# Interface mutations in a minibinder against a reductase-activating protein

The target is the anaerobic ribonucleoside-triphosphate reductase-activating protein from Gammaproteobacteria.

Target sequence: MDFGTQFNIAHIEPCTHIYGPGKRFTIWLQGCSLACRNCWNKDMWPSKAKQLLERELLLQRICNTKNIDGITLLGGEPMQQAANTQWLIQTLRQQTELSIMVYTGYEPSELDQKGLWDTLSDHADLIIAGRYDETLRDTYQQWRGSSNQQLIYPVNSRLKQQAIQLNEMEIIISEHAGVTVLGYPDSS

Starting binder sequence: MKEARRKVRPRIDRDSETVARFFLVTEDNEEIEAAGATLYSDEDIERYLDEVERLIEENPGYSPYVIRLRRR

Structure prediction before any mutation:
């Protein structure tokens, strides 16, 4: 589905430490056609509108959020909302010092074939690329769910490689949003 | 707090120690660490969650409240 200049959003956490370095404004996008086996976010696969938000309003919310170090895009598949994702990361790179991290189930070569890799790699500071594969599950690797996923610092990255962090989880308790659990779940 | 207990309990690893830290979060996203514990047992978990519940009740001006768990 195409929602023009609106993002289809599954969830927003304005500040979490789980998905990247420092305090991250974290956005789960709704919609993914990749259908990875045992994906942790299967409820984000449908492309039907869940929460539509104009991309300029999302930008405004990000820029008005105090004491964050960057943003992280994940959820379903951010590169299936490519035009709005590209617009957002380009605009943030131009207007702010916020670091930009993007998860994608596509390999870099797949994105290159789609004409999407250059803009992503030129403007993102950190990319986690590759489909989640439960048979290669590895929650001890920094920010990755499976060992086949690549951690990529693009050439123009403003981030320095950091020490490996232990696996962490956050439980966020809010009167308006109820209880949210973030982190890489154990397979049982 | 019942929902929070339900979500926290299955996330604590029974075979390794879990370090739990509880934060009050200001409107400016500043975190104030208000409690911390290393959890070795189900009794430790229940004691810790009782303390968190009390701290939330005593500190109503913050949103969100965050429990951060780290294993090993």
């Amino acid at each position: 589905m195409d929602f023009g200049t609106q993002f289809n959003i599954a969830h927003i956490e304005p500040c979490t430490h789980i998905y990247g370095p420092g305090k991250r404004f974290t956005i789960w996008l709704q919609g993914c056609s990749l259908a990875c086996r045992n994906c942790w976010n299967k409820d984000m696969w449908p492309s039907k509108a869940k929460q539509l938000l104009e991309r300029e309003l999302l930008l405004q919310r990000i820029c008005n959020t105090k004491n964050i170090d960057g943003i992280t895009l994940l959820g379903g598949e951010p590169m299936q909302q490519a035009a709005n994702t590209q617009w957002l990361i380009q605009t943030l790179r131009q207007q702010t010092e916020l670091s930009i991290m993007v998860y994608t189930g596509y390999e870099p070569s797949e994105l290159d074939q789609k004409g999407l890799w250059d803009t992503l790699s030129d403007h993102a500071d950190l990319i986690i690329a590759g489909r989640y594969d439960e048979t290669l599950r590895d929650t001890y690797q920094q920010w990755r769910g499976s060992s086949n996923q690549q951690l990529i610092y693009p050439v123009n990255s403003r981030l320095k490689q950091q020490a490996i962090q232990l696996n962490e989880m956050e439980i966020i308790i809010s009167e308006h949003a109820g209880v949210t659990v973030l982190g890489y779940p154990d397979s049982s | 707090m019942k929902e929070a207990r339900r979500k926290v309990r299955p996330r604590i690893d029974r075979d390794s120690e879990t370090v739990a830290r509880f934060f009050l979060v200001t409107e400016d996203n500043e975190e104030i660490e208000a409690a911390g514990a290393t959890l070795y047992s189900d009794e430790d978990i229940e004691r810790y969650l009782d303390e968190v519940e009390r701290l939330i009740e005593e500190n109503p001006g913050y949103s969100p409240y965050v429990i951060r768990l780290r294993r090993r």

All structures and outcomes described here are computed predictions, and none has been measured in an experiment.

## Strands 2 and 3 and helix 1

For the binder mutations E31T/L69S, the predicted outcome is a large loss of affinity. Binder E31 starts near the like charge of target E170, while L69 in strand 3 forms a backbone hydrogen bond with target M169. The variant cannot be placed reliably on the target. Serine may support the strand less well than leucine, but the two mutations are not separated.

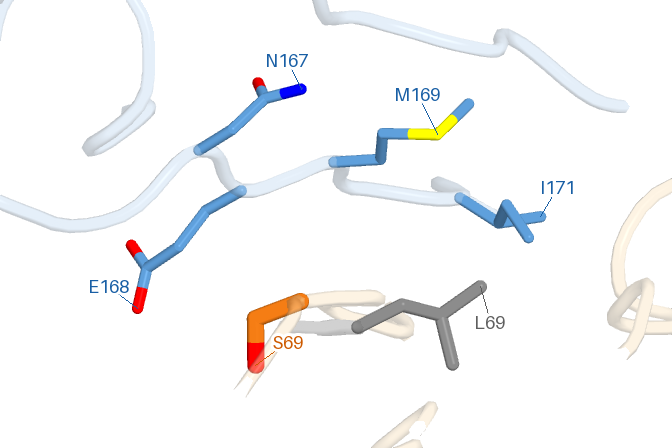
L69S, overlaid on the earlier pose, with the old side chain gray, the new one orange and target N167, E168, M169 and I171 blue. Here and below, any dashes link polar atoms that lie close in one sampled model; the description keeps to bonds found in a majority of the models.

P10A likely leaves the binder on par with the running best. Neither residue makes a lasting target contact from this helix 1 position. A salt bridge appears between binder E30 and target K23 without evident benefit, and the starting design stays.

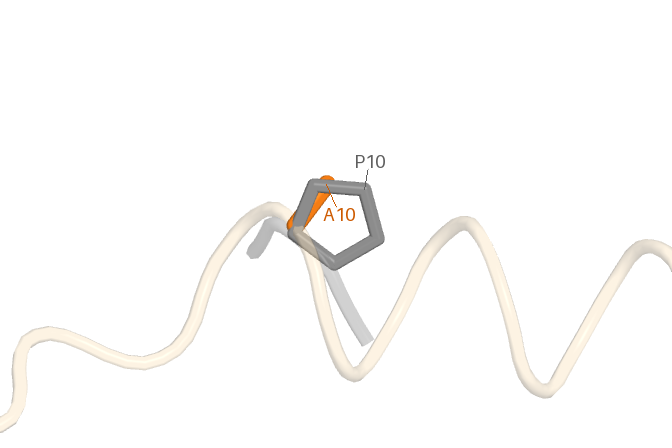
P10A, with no target residue near enough to be drawn.

With K7A/Y48F, the binder's predicted hold on the target tightens. In helix 1, K7 lies against target V181, whereas A7 meets target I171, and a small nonpolar residue may suit this hydrophobic patch better. Position 48 in helix 2 has no consistent target contact either way, and binder E31 gains a hydrogen bond to target H17. Neither mutation can be credited alone, and both enter the running best.

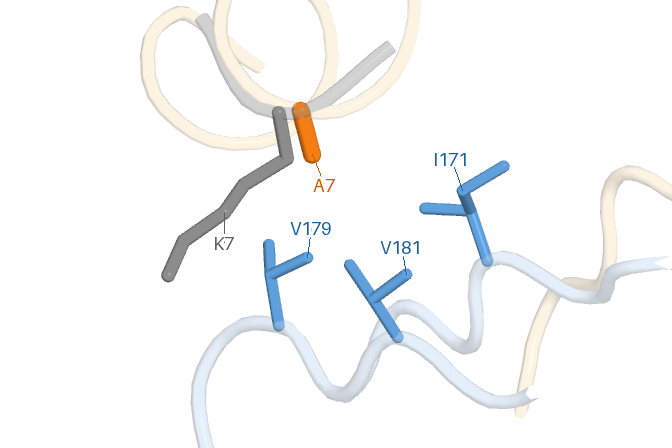
K7A beside target I171, V179 and V181.

Should E31D/R70F be made, recognition of the target is expected to stay about the same. The shorter D31 loses the hydrogen bond to target H17, and position 70 trades target E168 for Q165. Other packing contacts come and go, possibly offsetting each other, and the pair is not kept.

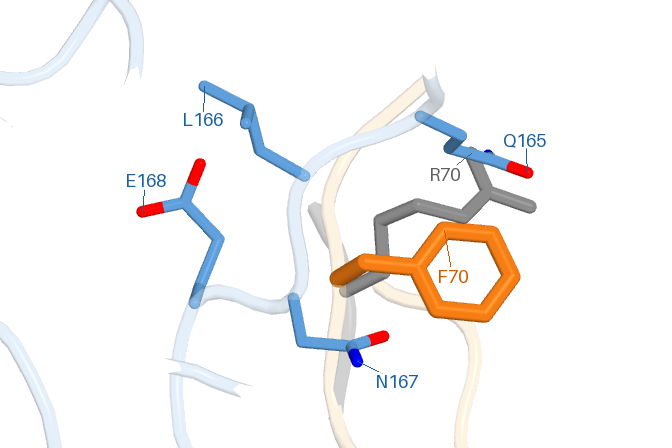
R70F with target Q165, L166, N167 and E168.

The result for R71L is that predicted binding holds steady. The binder gives up a salt bridge to target D186, while leucine rests against target N167 and M169 and makes a backbone hydrogen bond with N167. The exchange appears roughly even, and R71 stays.

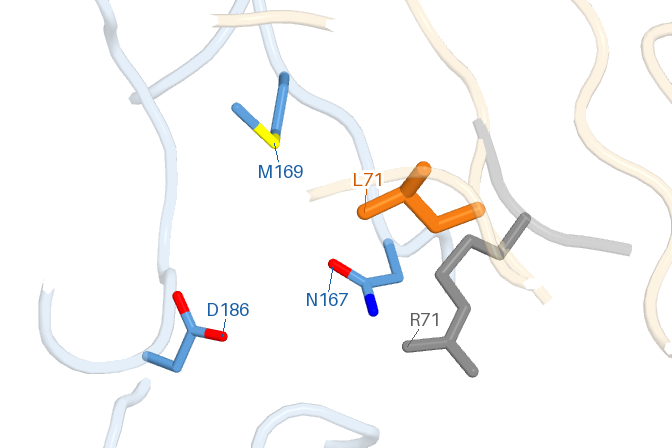
R71L with target N167, M169 and D186.

## The loop at D28 and the interface arginines

For D28Y/P60Y, the prediction is a large drop in affinity. Binder D28 lies against target K66, forms a salt bridge with it and makes a backbone hydrogen bond to target N67, while binder P60 has no stable target contact. The variant has no reliable bound structure, so lost charge, added bulk and altered loop shape all remain possible causes.

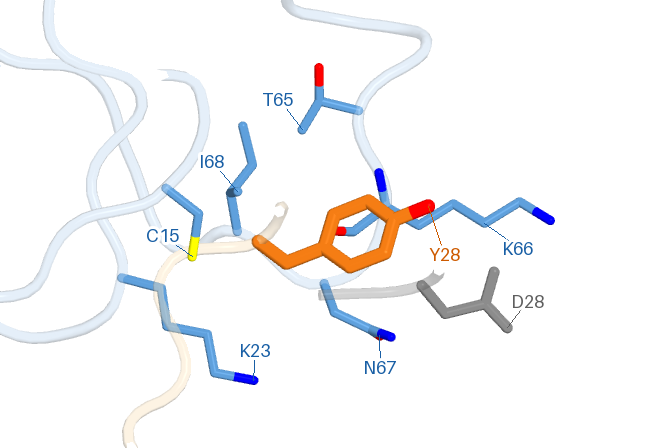
D28Y, overlaid on the earlier pose, near target K23, T65, K66 and N67.

R68L likely makes a far poorer binder than the running best. Binder R68 reaches from strand 3 across target H17, E168 and E170, forming a salt bridge with E170. Leucine instead contacts target M169 and makes backbone hydrogen bonds with E168 and M169. The binder shifts, with P64 replacing Y65 as the backbone partner of target I173. This suggests that the long, positive side chain helps hold the strand in position.

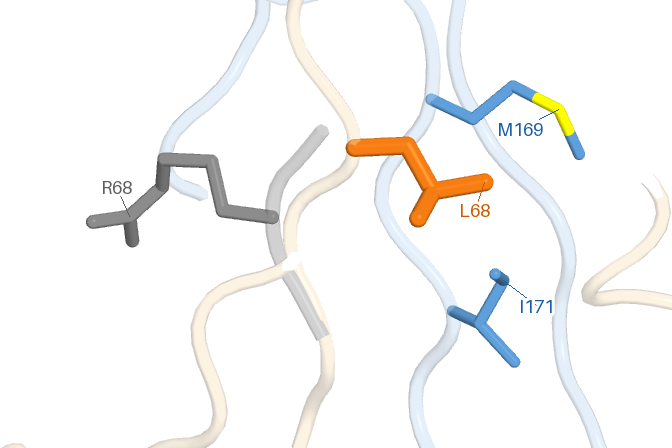
R68L near target M169 and I171, with the old binder overlaid on the new pose.

With M1I/R11F, the modelled hold on the target loosens sharply. Binder residue 1 only grazes target I173 in either form. R11 lies against target M169 and V181, whereas F11 keeps only M169. These modest contact changes do not explain so large a loss or show which mutation causes it.

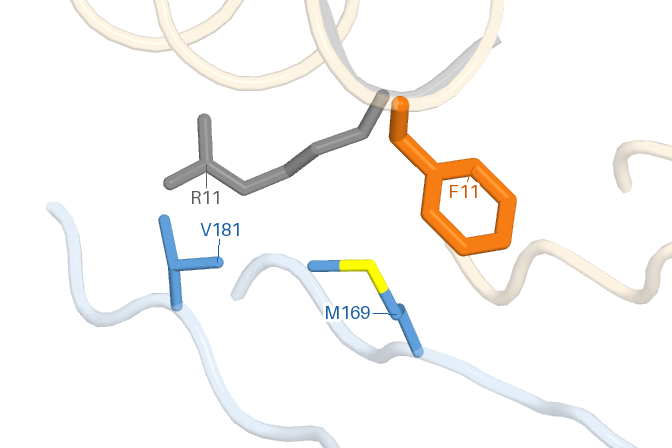
R11F with target M169 and V181.

If R21K is made, recognition is expected to deteriorate. R21, in binder strand 1, forms a salt bridge with target E168, but lysine makes no persistent contact. Since the charge is preserved, arginine's longer reach and branched hydrogen-bonding tip probably matter.

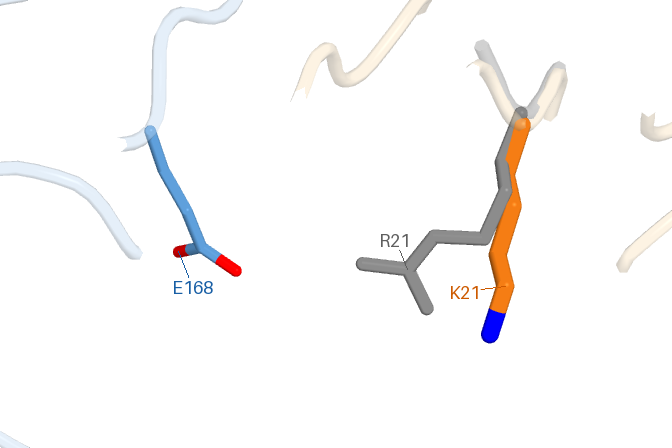
R21K with target E168.

The finding for R11Y is that computed binding changes little, and R11 is retained. Like phenylalanine, tyrosine keeps target M169 and loses V181. An aromatic ring can therefore fit here, and the earlier loss may reflect M1I, the absent hydroxyl or both.

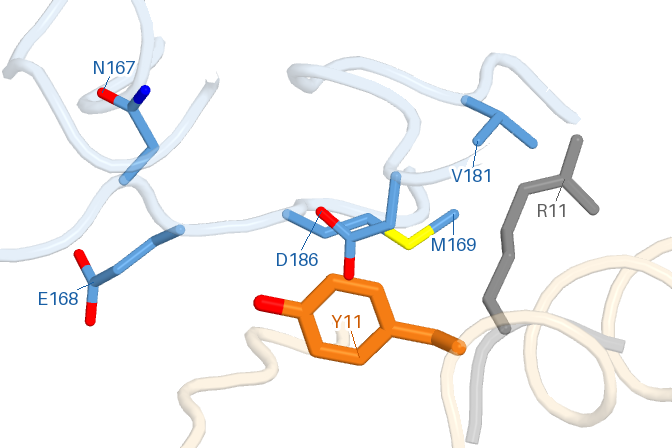
R11Y with target residues including M169, V181 and D186.

For R21P/D28T, the predicted outcome is much weaker affinity. The binder loses its salt bridges to target E168 and K66 and shifts position, although T28 keeps the backbone hydrogen bond to target N67. The loss at position 21 agrees with R21K, and proline may also distort strand 1, but each mutation's share is unknown.

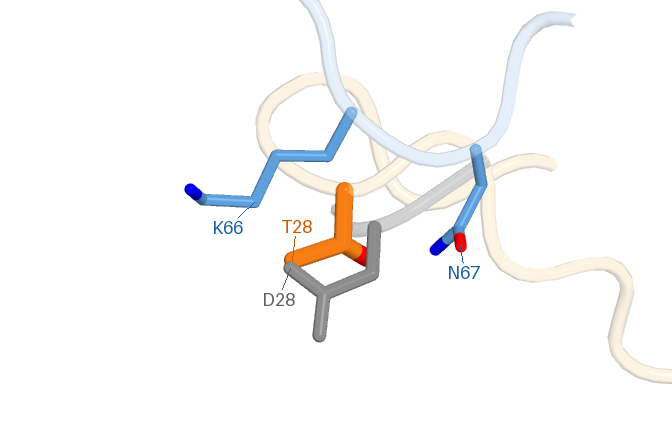
D28T with target K66 and N67.

## Strand 3 and its neighbours

V66F/R71Y likely gives a much poorer binder than the running best, which is still K7A/Y48F. F66 adds target I172 to its contact with E170, and Y71 exchanges partners much as L71 did. Binder V8 also parts from target I171. The bulky rings may disturb the fit, though the contacts offer no clear explanation.

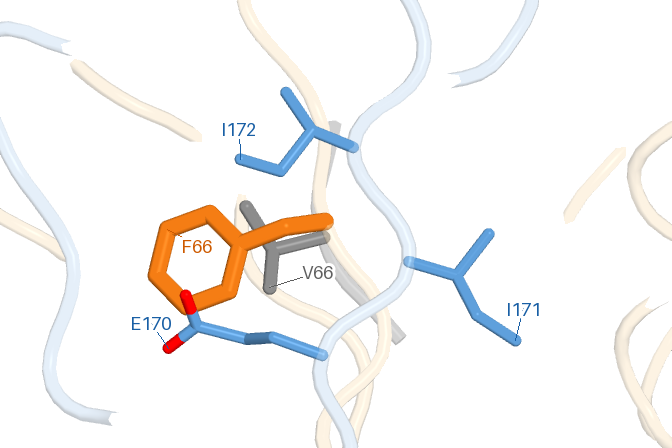
V66F with target E170, I171 and I172.

With P64R, the predicted grip on the target strengthens, and the mutation joins the running best. Arginine lies against target I172 as proline did, and binder V66 now reaches I172 too. No new salt bridge appears, so the gain may come from a less constrained backbone and packing by arginine's aliphatic stem.

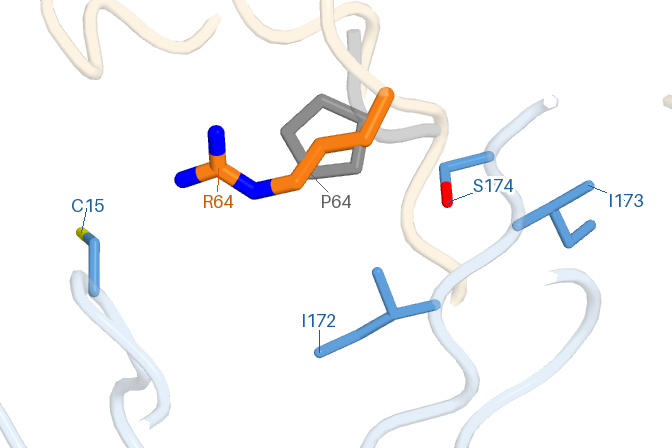
P64R with target C15, I172, I173 and S174.

Should N29G/V66T be made, recognition is predicted to deteriorate greatly. Binder N29 rests on target C15 and makes hydrogen bonds involving target K23 and the K66 backbone, whereas glycine only brushes C15 and K23. The more polar T66 keeps target E170 but loses I172. Either loss could matter, and a new salt bridge from binder R64 to target E13 does not compensate.

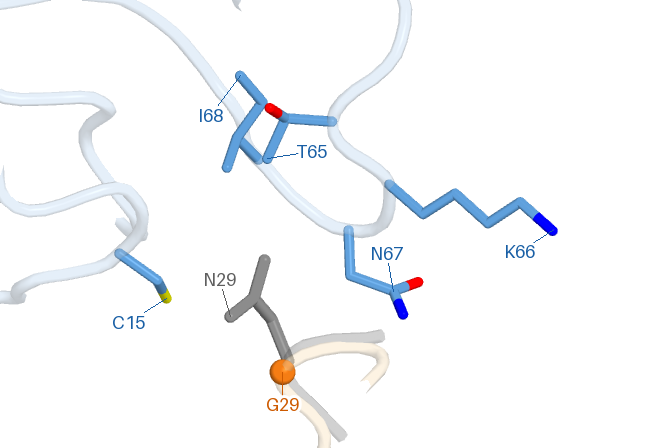
N29G with target C15 and T65 through I68.

## Helix 1 and the loop at D28

The result for A7K/R64G is that predicted binding falls steeply. K7 returns from target I171 to V181, and G64 loses target I172, barely reaching I173. Both positions changed in earlier gains, so either may contribute. Glycine also has no side chain to pack and may make strand 3 too flexible.

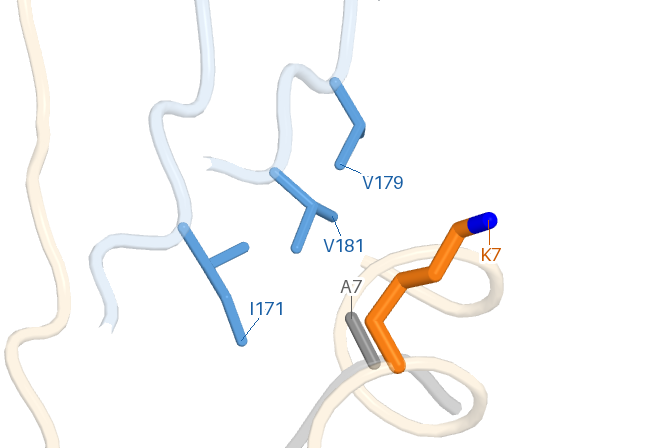
A7K with target I171, V179 and V181.

For D28E, the prediction is essentially no change in affinity. Glutamate preserves the negative charge, the packing against target K66 and the backbone hydrogen bond to target N67. The loop seems to accommodate the extra length, and D28 stays.

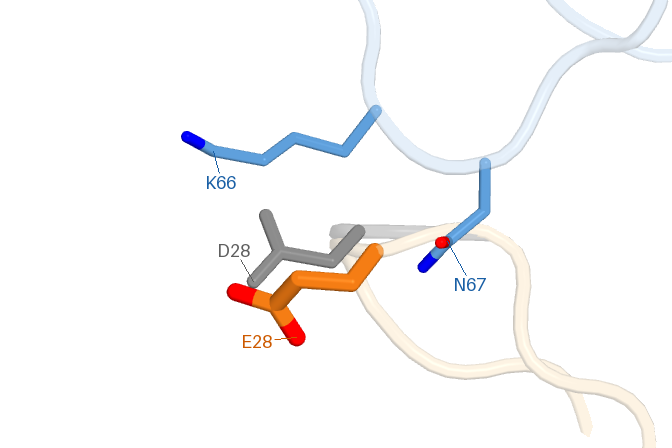
D28E with target K66 and N67.

A4M likely yields a binder comparable to the running best and is not carried forward. Both side chains sit against target I173, suggesting that this helix position accepts a larger nonpolar residue without benefiting from it.

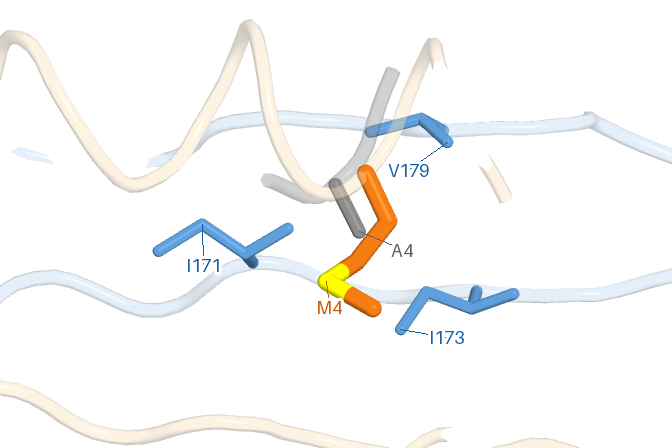
A4M with target I171, I173 and V179.

## The whole interface

The best design overall carries K7A/Y48F/P64R. It is predicted to bind far better than the starting design, and its interface is modelled with confidence.

Final binder sequence: MKEARRAVRPRIDRDSETVARFFLVTEDNEEIEAAGATLYSDEDIERFLDEVERLIEENPGYSRYVIRLRRR

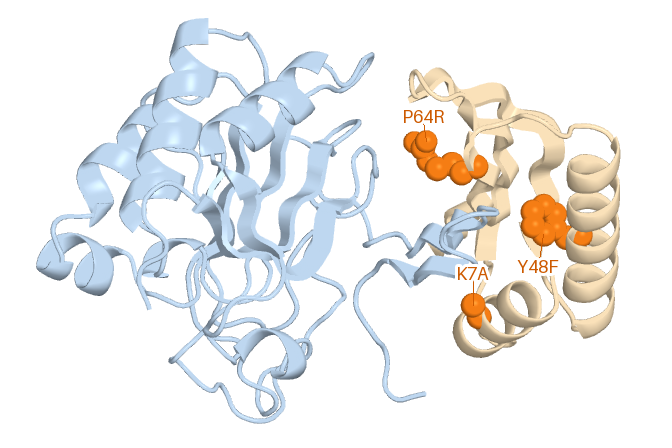
The final complex, with the target pale blue, the binder pale orange and side chains that differ from the start as orange spheres.

The predictions favor a binder strand whose backbone, at Y65, I67 and L69, pairs with target I173, I171 and M169. Alongside it, binder R64 and V66 cover target I172, and nonpolar A4, A7 and V8 in helix 1 meet target I171 and I173. They also favor arginine at binder positions 21 and 68, facing target E168 and E170. Near target K66, the preferred designs keep an acidic residue at position 28 and asparagine at 29, although the evidence against other kinds of residue there comes only from paired mutations.

Binder positions 4, 10, 11, 31, 70 and 71 each tolerate at least one substitution. The clearest changes to avoid are leucine at 68 and even the conservative lysine at 21. With less certainty, the paired steps also argue against glycine at 29 or 64, proline at 21, serine at 69, and aromatic or polar replacements for V66.